Mutating a minibinder against a polyketide cyclase family protein

The target is a polyketide cyclase / dehydrase and lipid transport protein from Enhygromyxa salina: MDMGSTQQFAIDVELPIARPPDFVWAALTDWEAAGAWFRSGIERVEPPPDGTRNLTMVSFHFGSEVEERSIQNCKPPEHLDLVWAERSVMVVHSYTLRRLDDGNTAVRLRVTVGSDGLGVLWRRRIEKRVVAADREQLDRFKACVEAR

The starting binder has 91 residues: RRRRRAAEEEEDLRRKIRRVRRRLRFLLRIFRIKLRFFRRAISESGDDEAEEIIAKASEYIDRFLEAYRQLAERLRRAEEELRRFIRRRRR

The binder's first helix lies across target strands bearing Leu55, Met57, Glu68, Val83 and Met90, and reaches the loop around Asp116. Its second helix touches target Leu55 and Asp50. All structures and outcomes are computed by modelling and comparing interfaces; nothing is measured.

Each mutant is made from the reference, the best design so far. Mutated residues are the binder's, and the partners they touch are the target's.

1. Binder Phe26 rests on target Met57, Glu68, Arg69, Ser70 and Trp84. Is binding worse or better with tryptophan in its place? Prediction: far worse. The mutant has no reliable placement, perhaps because the double ring is too large for this spot.

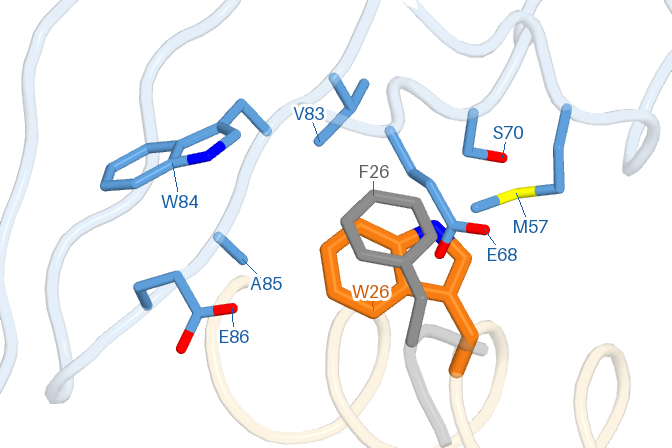
Tryptophan in place of Phe26 near target Met57 and Trp84, with the old side chain gray, the new one orange and target residues blue. In every panel, a dashed line is a polar contact in that particular model; the text follows the consensus of the predictions, so the two can differ.

2. Arg74, on the second helix, forms a salt bridge with target Asp50. Does isoleucine in its place help or harm binding? Prediction: it harms. The docking becomes uncertain, plausibly because a hydrocarbon cannot pair with the aspartate's charge.

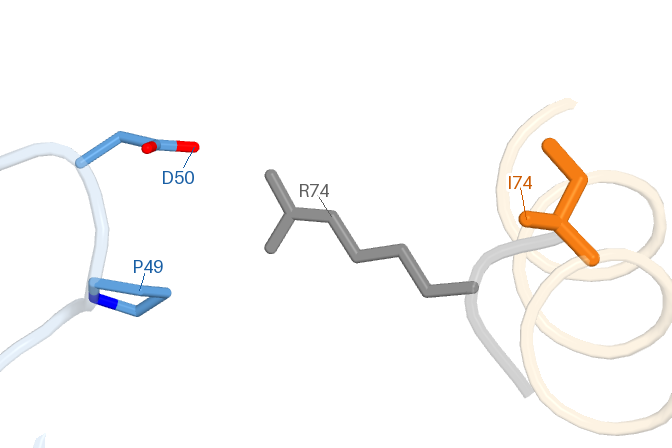
Isoleucine in place of Arg74, overlaid on the reference pose, near target Pro49 and Asp50.

3. Arg22 pairs with target Glu46 and Glu68, Phe26 lies against Met57, Ile33 meets Ser88 and Met90, and Phe64 grazes Leu55. What affinity change is expected with proline in place of Arg22, tyrosine of Phe26, leucine of Ile33 and aspartate of Phe64? Prediction: none to speak of. The binder shifts, and Pro22 has no steady partner, while Tyr26 hydrogen-bonds to the backbone of target Glu68 and Ala85. Gains may offset losses; the reference stays.

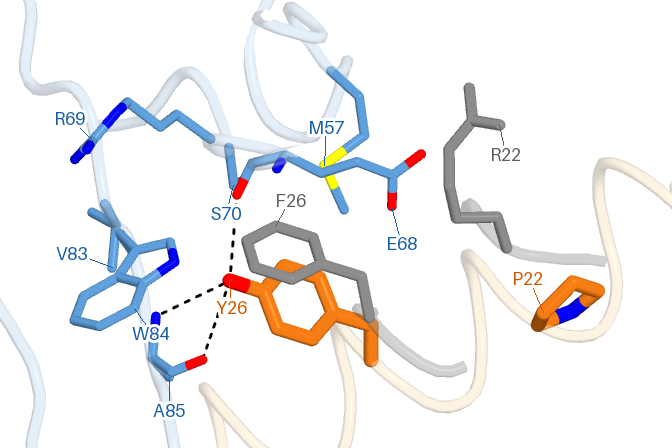
Tyrosine in place of Phe26 and proline in place of Arg22, with target Met57, Glu68 and Ala85.

4. Besides its salt bridges, Arg22 leans on target Val66 and Glu68. Is binding worse or better with tyrosine there? Prediction: worse. No dependable pose emerges. Lost charge pairing may contribute, though the previous mutant tolerated that loss alongside other mutations.

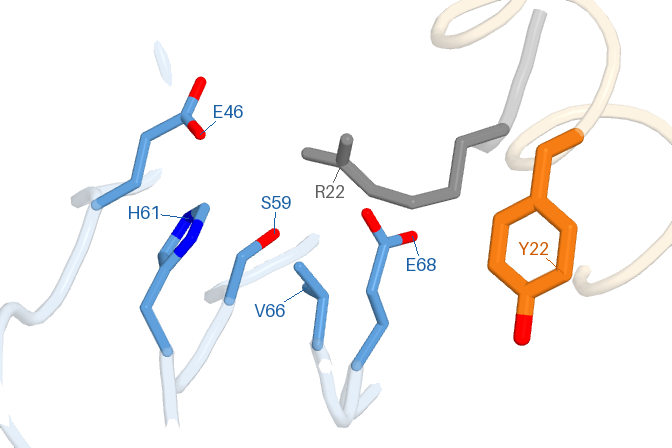
Tyrosine in place of Arg22, near target Glu46, Val66 and Glu68.

5. Arg23 lies on target Met57, hydrogen-bonds to its backbone and to Ser59, and pairs with Glu68. Does methionine in its place help or harm? Prediction: it helps, and this mutant becomes the reference. Met23 nestles against target Pro49, Thr56 and Met57, while binder Arg19 takes over the backbone bond and Leu27 reaches target Leu55. A flexible, nonpolar chain seems to suit this largely hydrophobic patch.

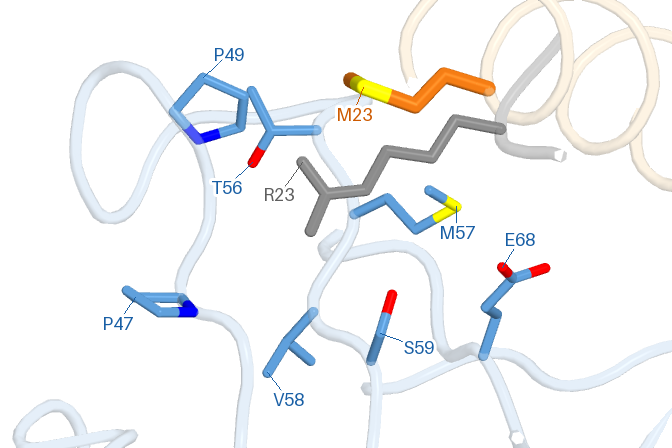
Methionine in place of Arg23, near target Pro49, Thr56, Met57 and Glu68.

6. Ala67, on the second helix, sits against target Leu55. What should glycine in its place do to affinity? Prediction: an increase, so Gly67 is carried forward. It only brushes Leu55, and binder Lys34 gains contact with target Met1. Removing the methyl group might let the helices settle differently, but the contacts offer no clear explanation.

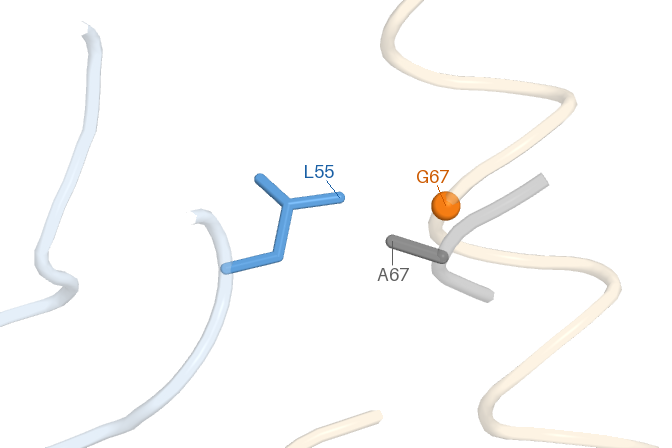
Glycine in place of Ala67, beside target Leu55.

7. Arg40 skims target Met3 and the stretch from Ser115 to Gly117. Is binding worse or better with glutamine in its place? Prediction: neither, and the reference stays. Gln40 touches Asp116 and hydrogen-bonds to the Gly117 backbone, but binder Arg29, Lys34 and Arg36 each lose a contact, possibly cancelling the gain.

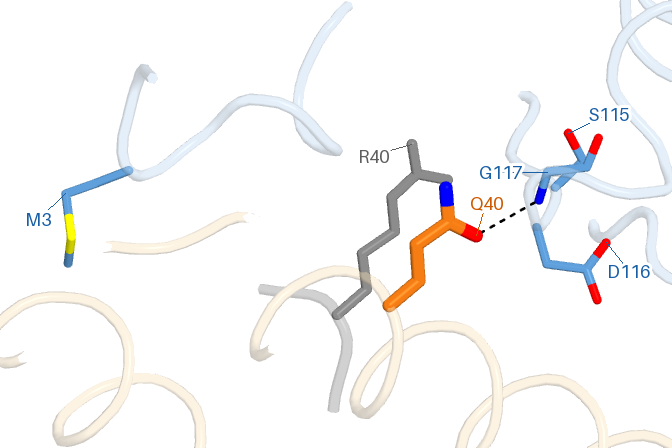
Glutamine in place of Arg40, near target Asp116 and Gly117.

8. Ile30 covers target Val83 and Met90, Arg40 skims the Asp116 loop, Tyr60 has no steady partner, and Arg74 pairs with Asp50. Does it help or harm to put arginine in place of Ile30, alanine of Arg40, aspartate of Tyr60 and lysine of Arg74? Prediction: it harms greatly. The binder finds no convincing position. A charge against Val83 and Met90 is a reasonable suspect, but no mutation is isolated.

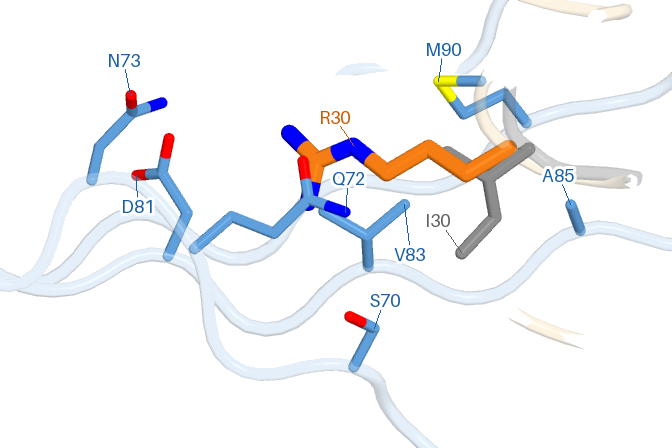
Arginine in place of Ile30, overlaid on the reference pose, near target Val83 and Met90.

9. Ile30 covers that same pair, Lys34 touches target Met1, Arg36 bonds to Ser88 and Asp116, and Glu44 has no lasting contact. What affinity change is expected with leucine in place of both Ile30 and Lys34, methionine of Arg36 and aspartate of Glu44? Prediction: a large decrease. Leu30 keeps both partners and Leu34 meets Met90, but Met36 gives up the hydrogen bond and salt bridge. Binder Leu27 also leaves target Leu55. Any of these changes could contribute.

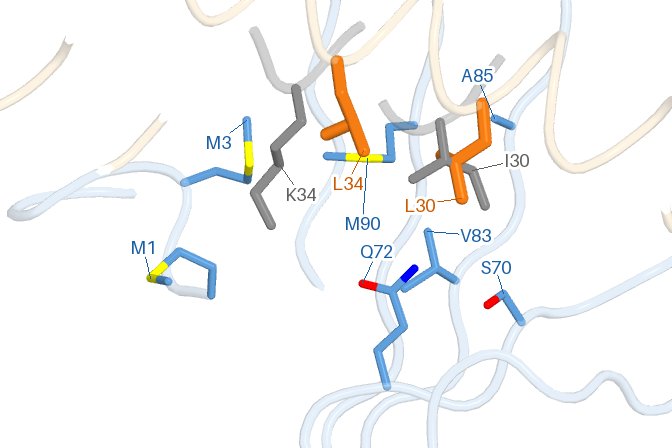
Leucines in place of Ile30 and Lys34, near target Met1, Val83 and Met90.

10. Met23 fits against target Pro49, Thr56 and Met57. Is binding worse or better with phenylalanine in its place? Prediction: far worse. The ring keeps Thr56 and Met57 but trades Pro49 for Leu55 and Ser70. Shape apparently matters here as well as hydrophobicity.

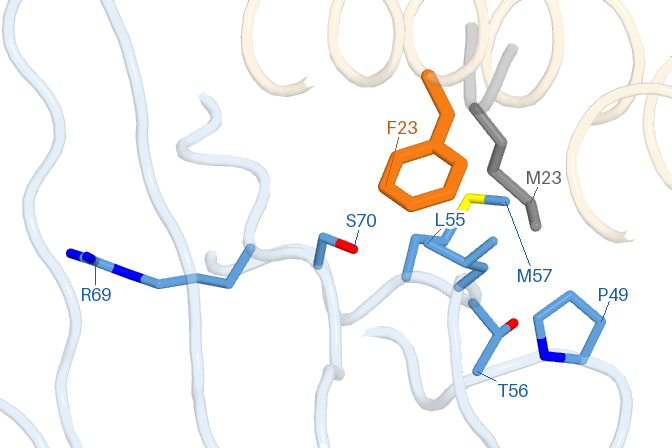
Phenylalanine in place of Met23, near target Pro49, Leu55 and Met57.

11. Leu27 touches target Leu55. Does tryptophan in its place help or harm? Prediction: it harms greatly. The model cannot place the binder with confidence, which suggests too little room for so bulky a ring.

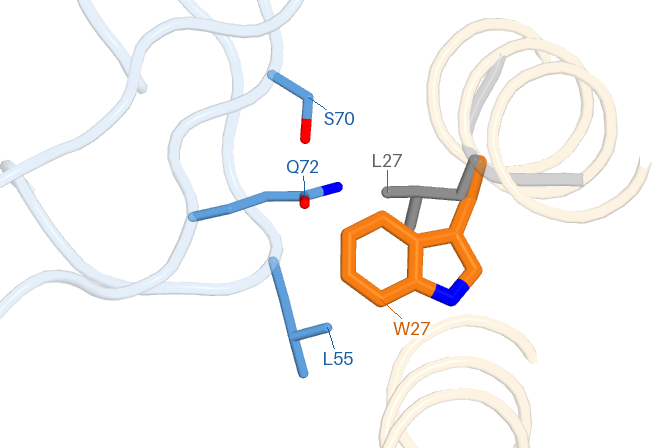
Tryptophan in place of Leu27, near target Leu55, Ser70 and Gln72.

12. Phe64, on the second helix, only grazes target Leu55. What should leucine in its place do to affinity? Prediction: a large decrease. Leu64 grazes the same residue, so the contacts do not account for the drop. Nor is phenylalanine always required, since mutant 3 carried aspartate here.

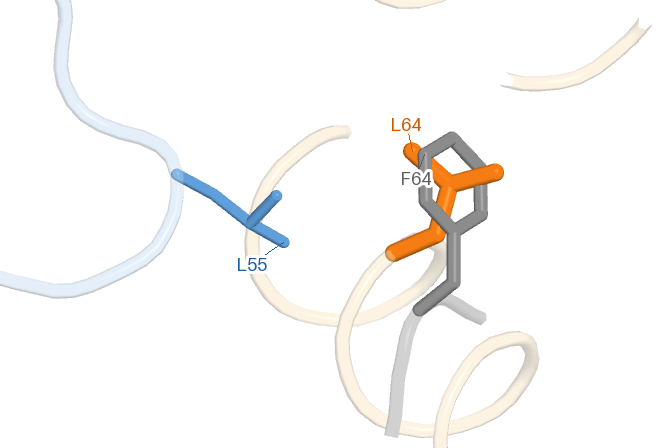
Leucine in place of Phe64, beside target Leu55.

13. Binder Glu49 hydrogen-bonds to target Ser5. Is binding worse or better with aspartate in its place? Prediction: essentially unchanged, and Glu49 stays. The shorter side chain loses the bond, which therefore seems to be worth little.

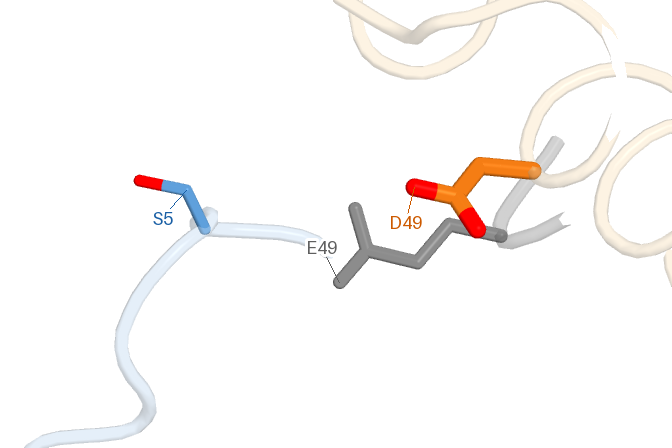
Aspartate in place of Glu49, near target Ser5.

14. Arg74 still pairs with target Asp50. Does lysine in its place help or harm? Prediction: neither, really, and arginine stays. Lys74 keeps the salt bridge. Set beside the isoleucine mutant, this suggests that positive charge is what counts here.

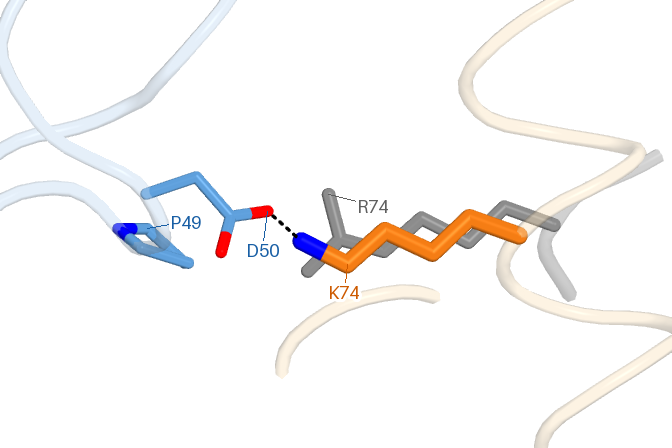
Lysine in place of Arg74, near target Pro49 and Asp50.

15. Met23 lies on the patch formed by target Pro49, Thr56 and Met57. What affinity change is expected with lysine there? Prediction: a large decrease. No trustworthy pose is found. Lysine probably brings charge to the patch without reproducing the several bonds that arginine made.

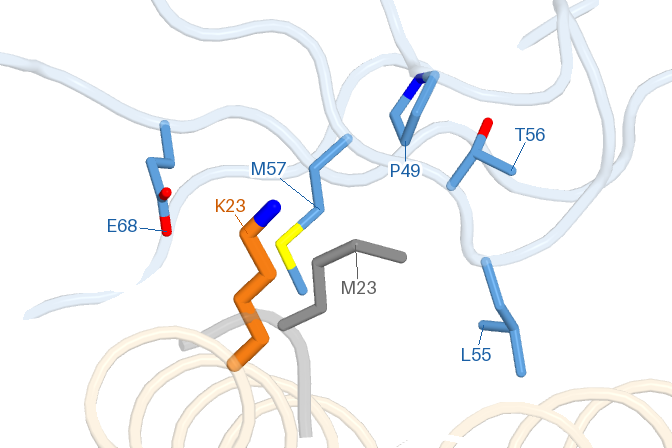
Lysine in place of Met23, near target Pro49, Met57 and Glu68.

16. With Met23 touching those same three residues, is binding worse or better with leucine in its place? Prediction: worse, though less so than with phenylalanine or lysine. Leu23 meets target Leu55, Thr56 and Met57 but misses Pro49, perhaps because its branched chain has less reach.

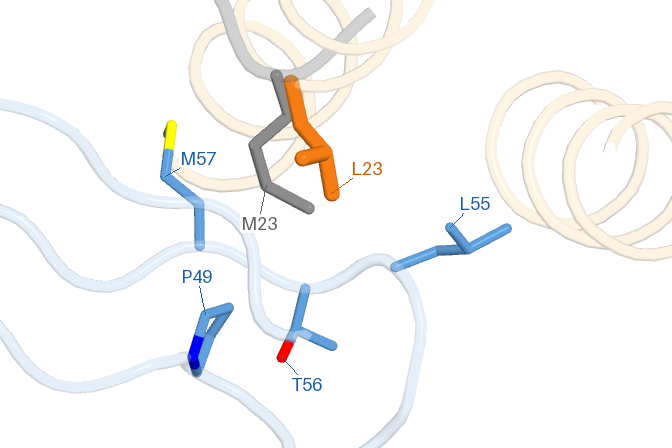
Leucine in place of Met23, near target Pro49, Leu55, Thr56 and Met57.

17. Ile33 rests on target Ser88 and Met90, Ala41 brushes Met3, Arg63 brushes Asn73, and Glu66 has no steady partner. Does it help or harm to put leucine in place of Ile33, glycine of Ala41, lysine of Arg63 and alanine of Glu66? Prediction: it helps, and all four enter the reference. Leu33 adds target Val89 to its contacts, while the other three make no lasting ones. Better packing is a plausible cause, but leucine is never tested here alone.

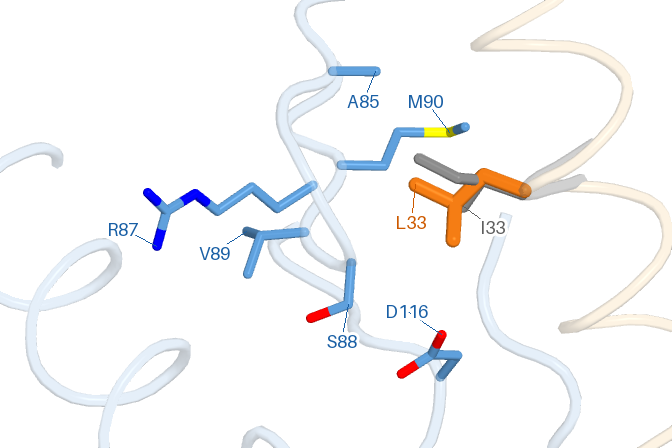
Leucine in place of Ile33, near target Ser88, Val89 and Met90.

18. Arg29 lies on target Ala85 and hydrogen-bonds to its backbone, Gly41 and Glu49 now lack steady partners, and Leu71 grazes Leu55. What should aspartate in place of Arg29, valine of Gly41, arginine of Glu49 and isoleucine of Leu71 do to affinity? Prediction: a decrease. Val41 gains target Met3, Ile71 sits against Leu55 and Arg49 skims Gly4, but Asp29 loses Ala85. That loss may outweigh the gains, though the effects cannot be separated.

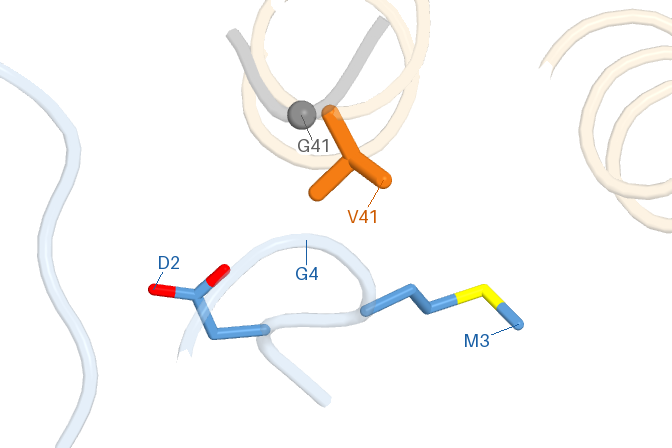
Valine in place of Gly41, near target Asp2, Met3 and Gly4.

The best design is mutant 17, which carries Met23, Leu33, Gly41, Lys63, Ala66 and Gly67. It has a confidently modelled interface and is predicted to bind far better than the starting design.

Its sequence is: RRRRRAAEEEEDLRRKIRRVRRMLRFLLRIFRLKLRFFRRGISESGDDEAEEIIAKASEYIDKFLAGYRQLAERLRRAEEELRRFIRRRRR

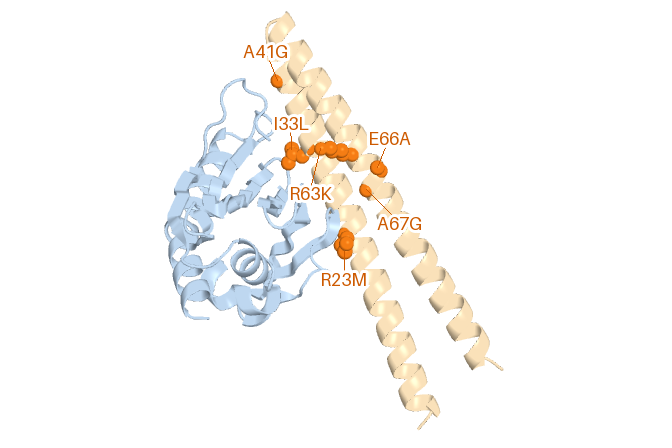
The final complex, with the target pale blue, the binder pale orange and side chains that differ from the start as orange spheres.

The predictions favor a hydrophobic stripe along the binder's first helix. Met23 fits target Pro49, Thr56 and Met57 better than any alternative tried. Phe26 covers Met57, Leu27 meets Leu55, Ile30 meets Val83, and Leu33 lies along Ser88 to Met90. Phe37, never mutated, spans Met3, Met90 and Gly114 to Asp116.

Around that stripe, the favored design sets positive side chains against the target's acids: Arg19 at Glu46, Arg22 at Glu68, Arg36 at Asp116, and Arg74 at Asp50, where lysine also serves. Arg29 bonds to the target's Ala85 backbone. On the second helix, the predictions prefer glycine to alanine at 67 and phenylalanine to leucine at 64. They argue against tryptophan at 26 or 27, tyrosine at 22, isoleucine at 74, and phenylalanine, lysine or leucine at 23.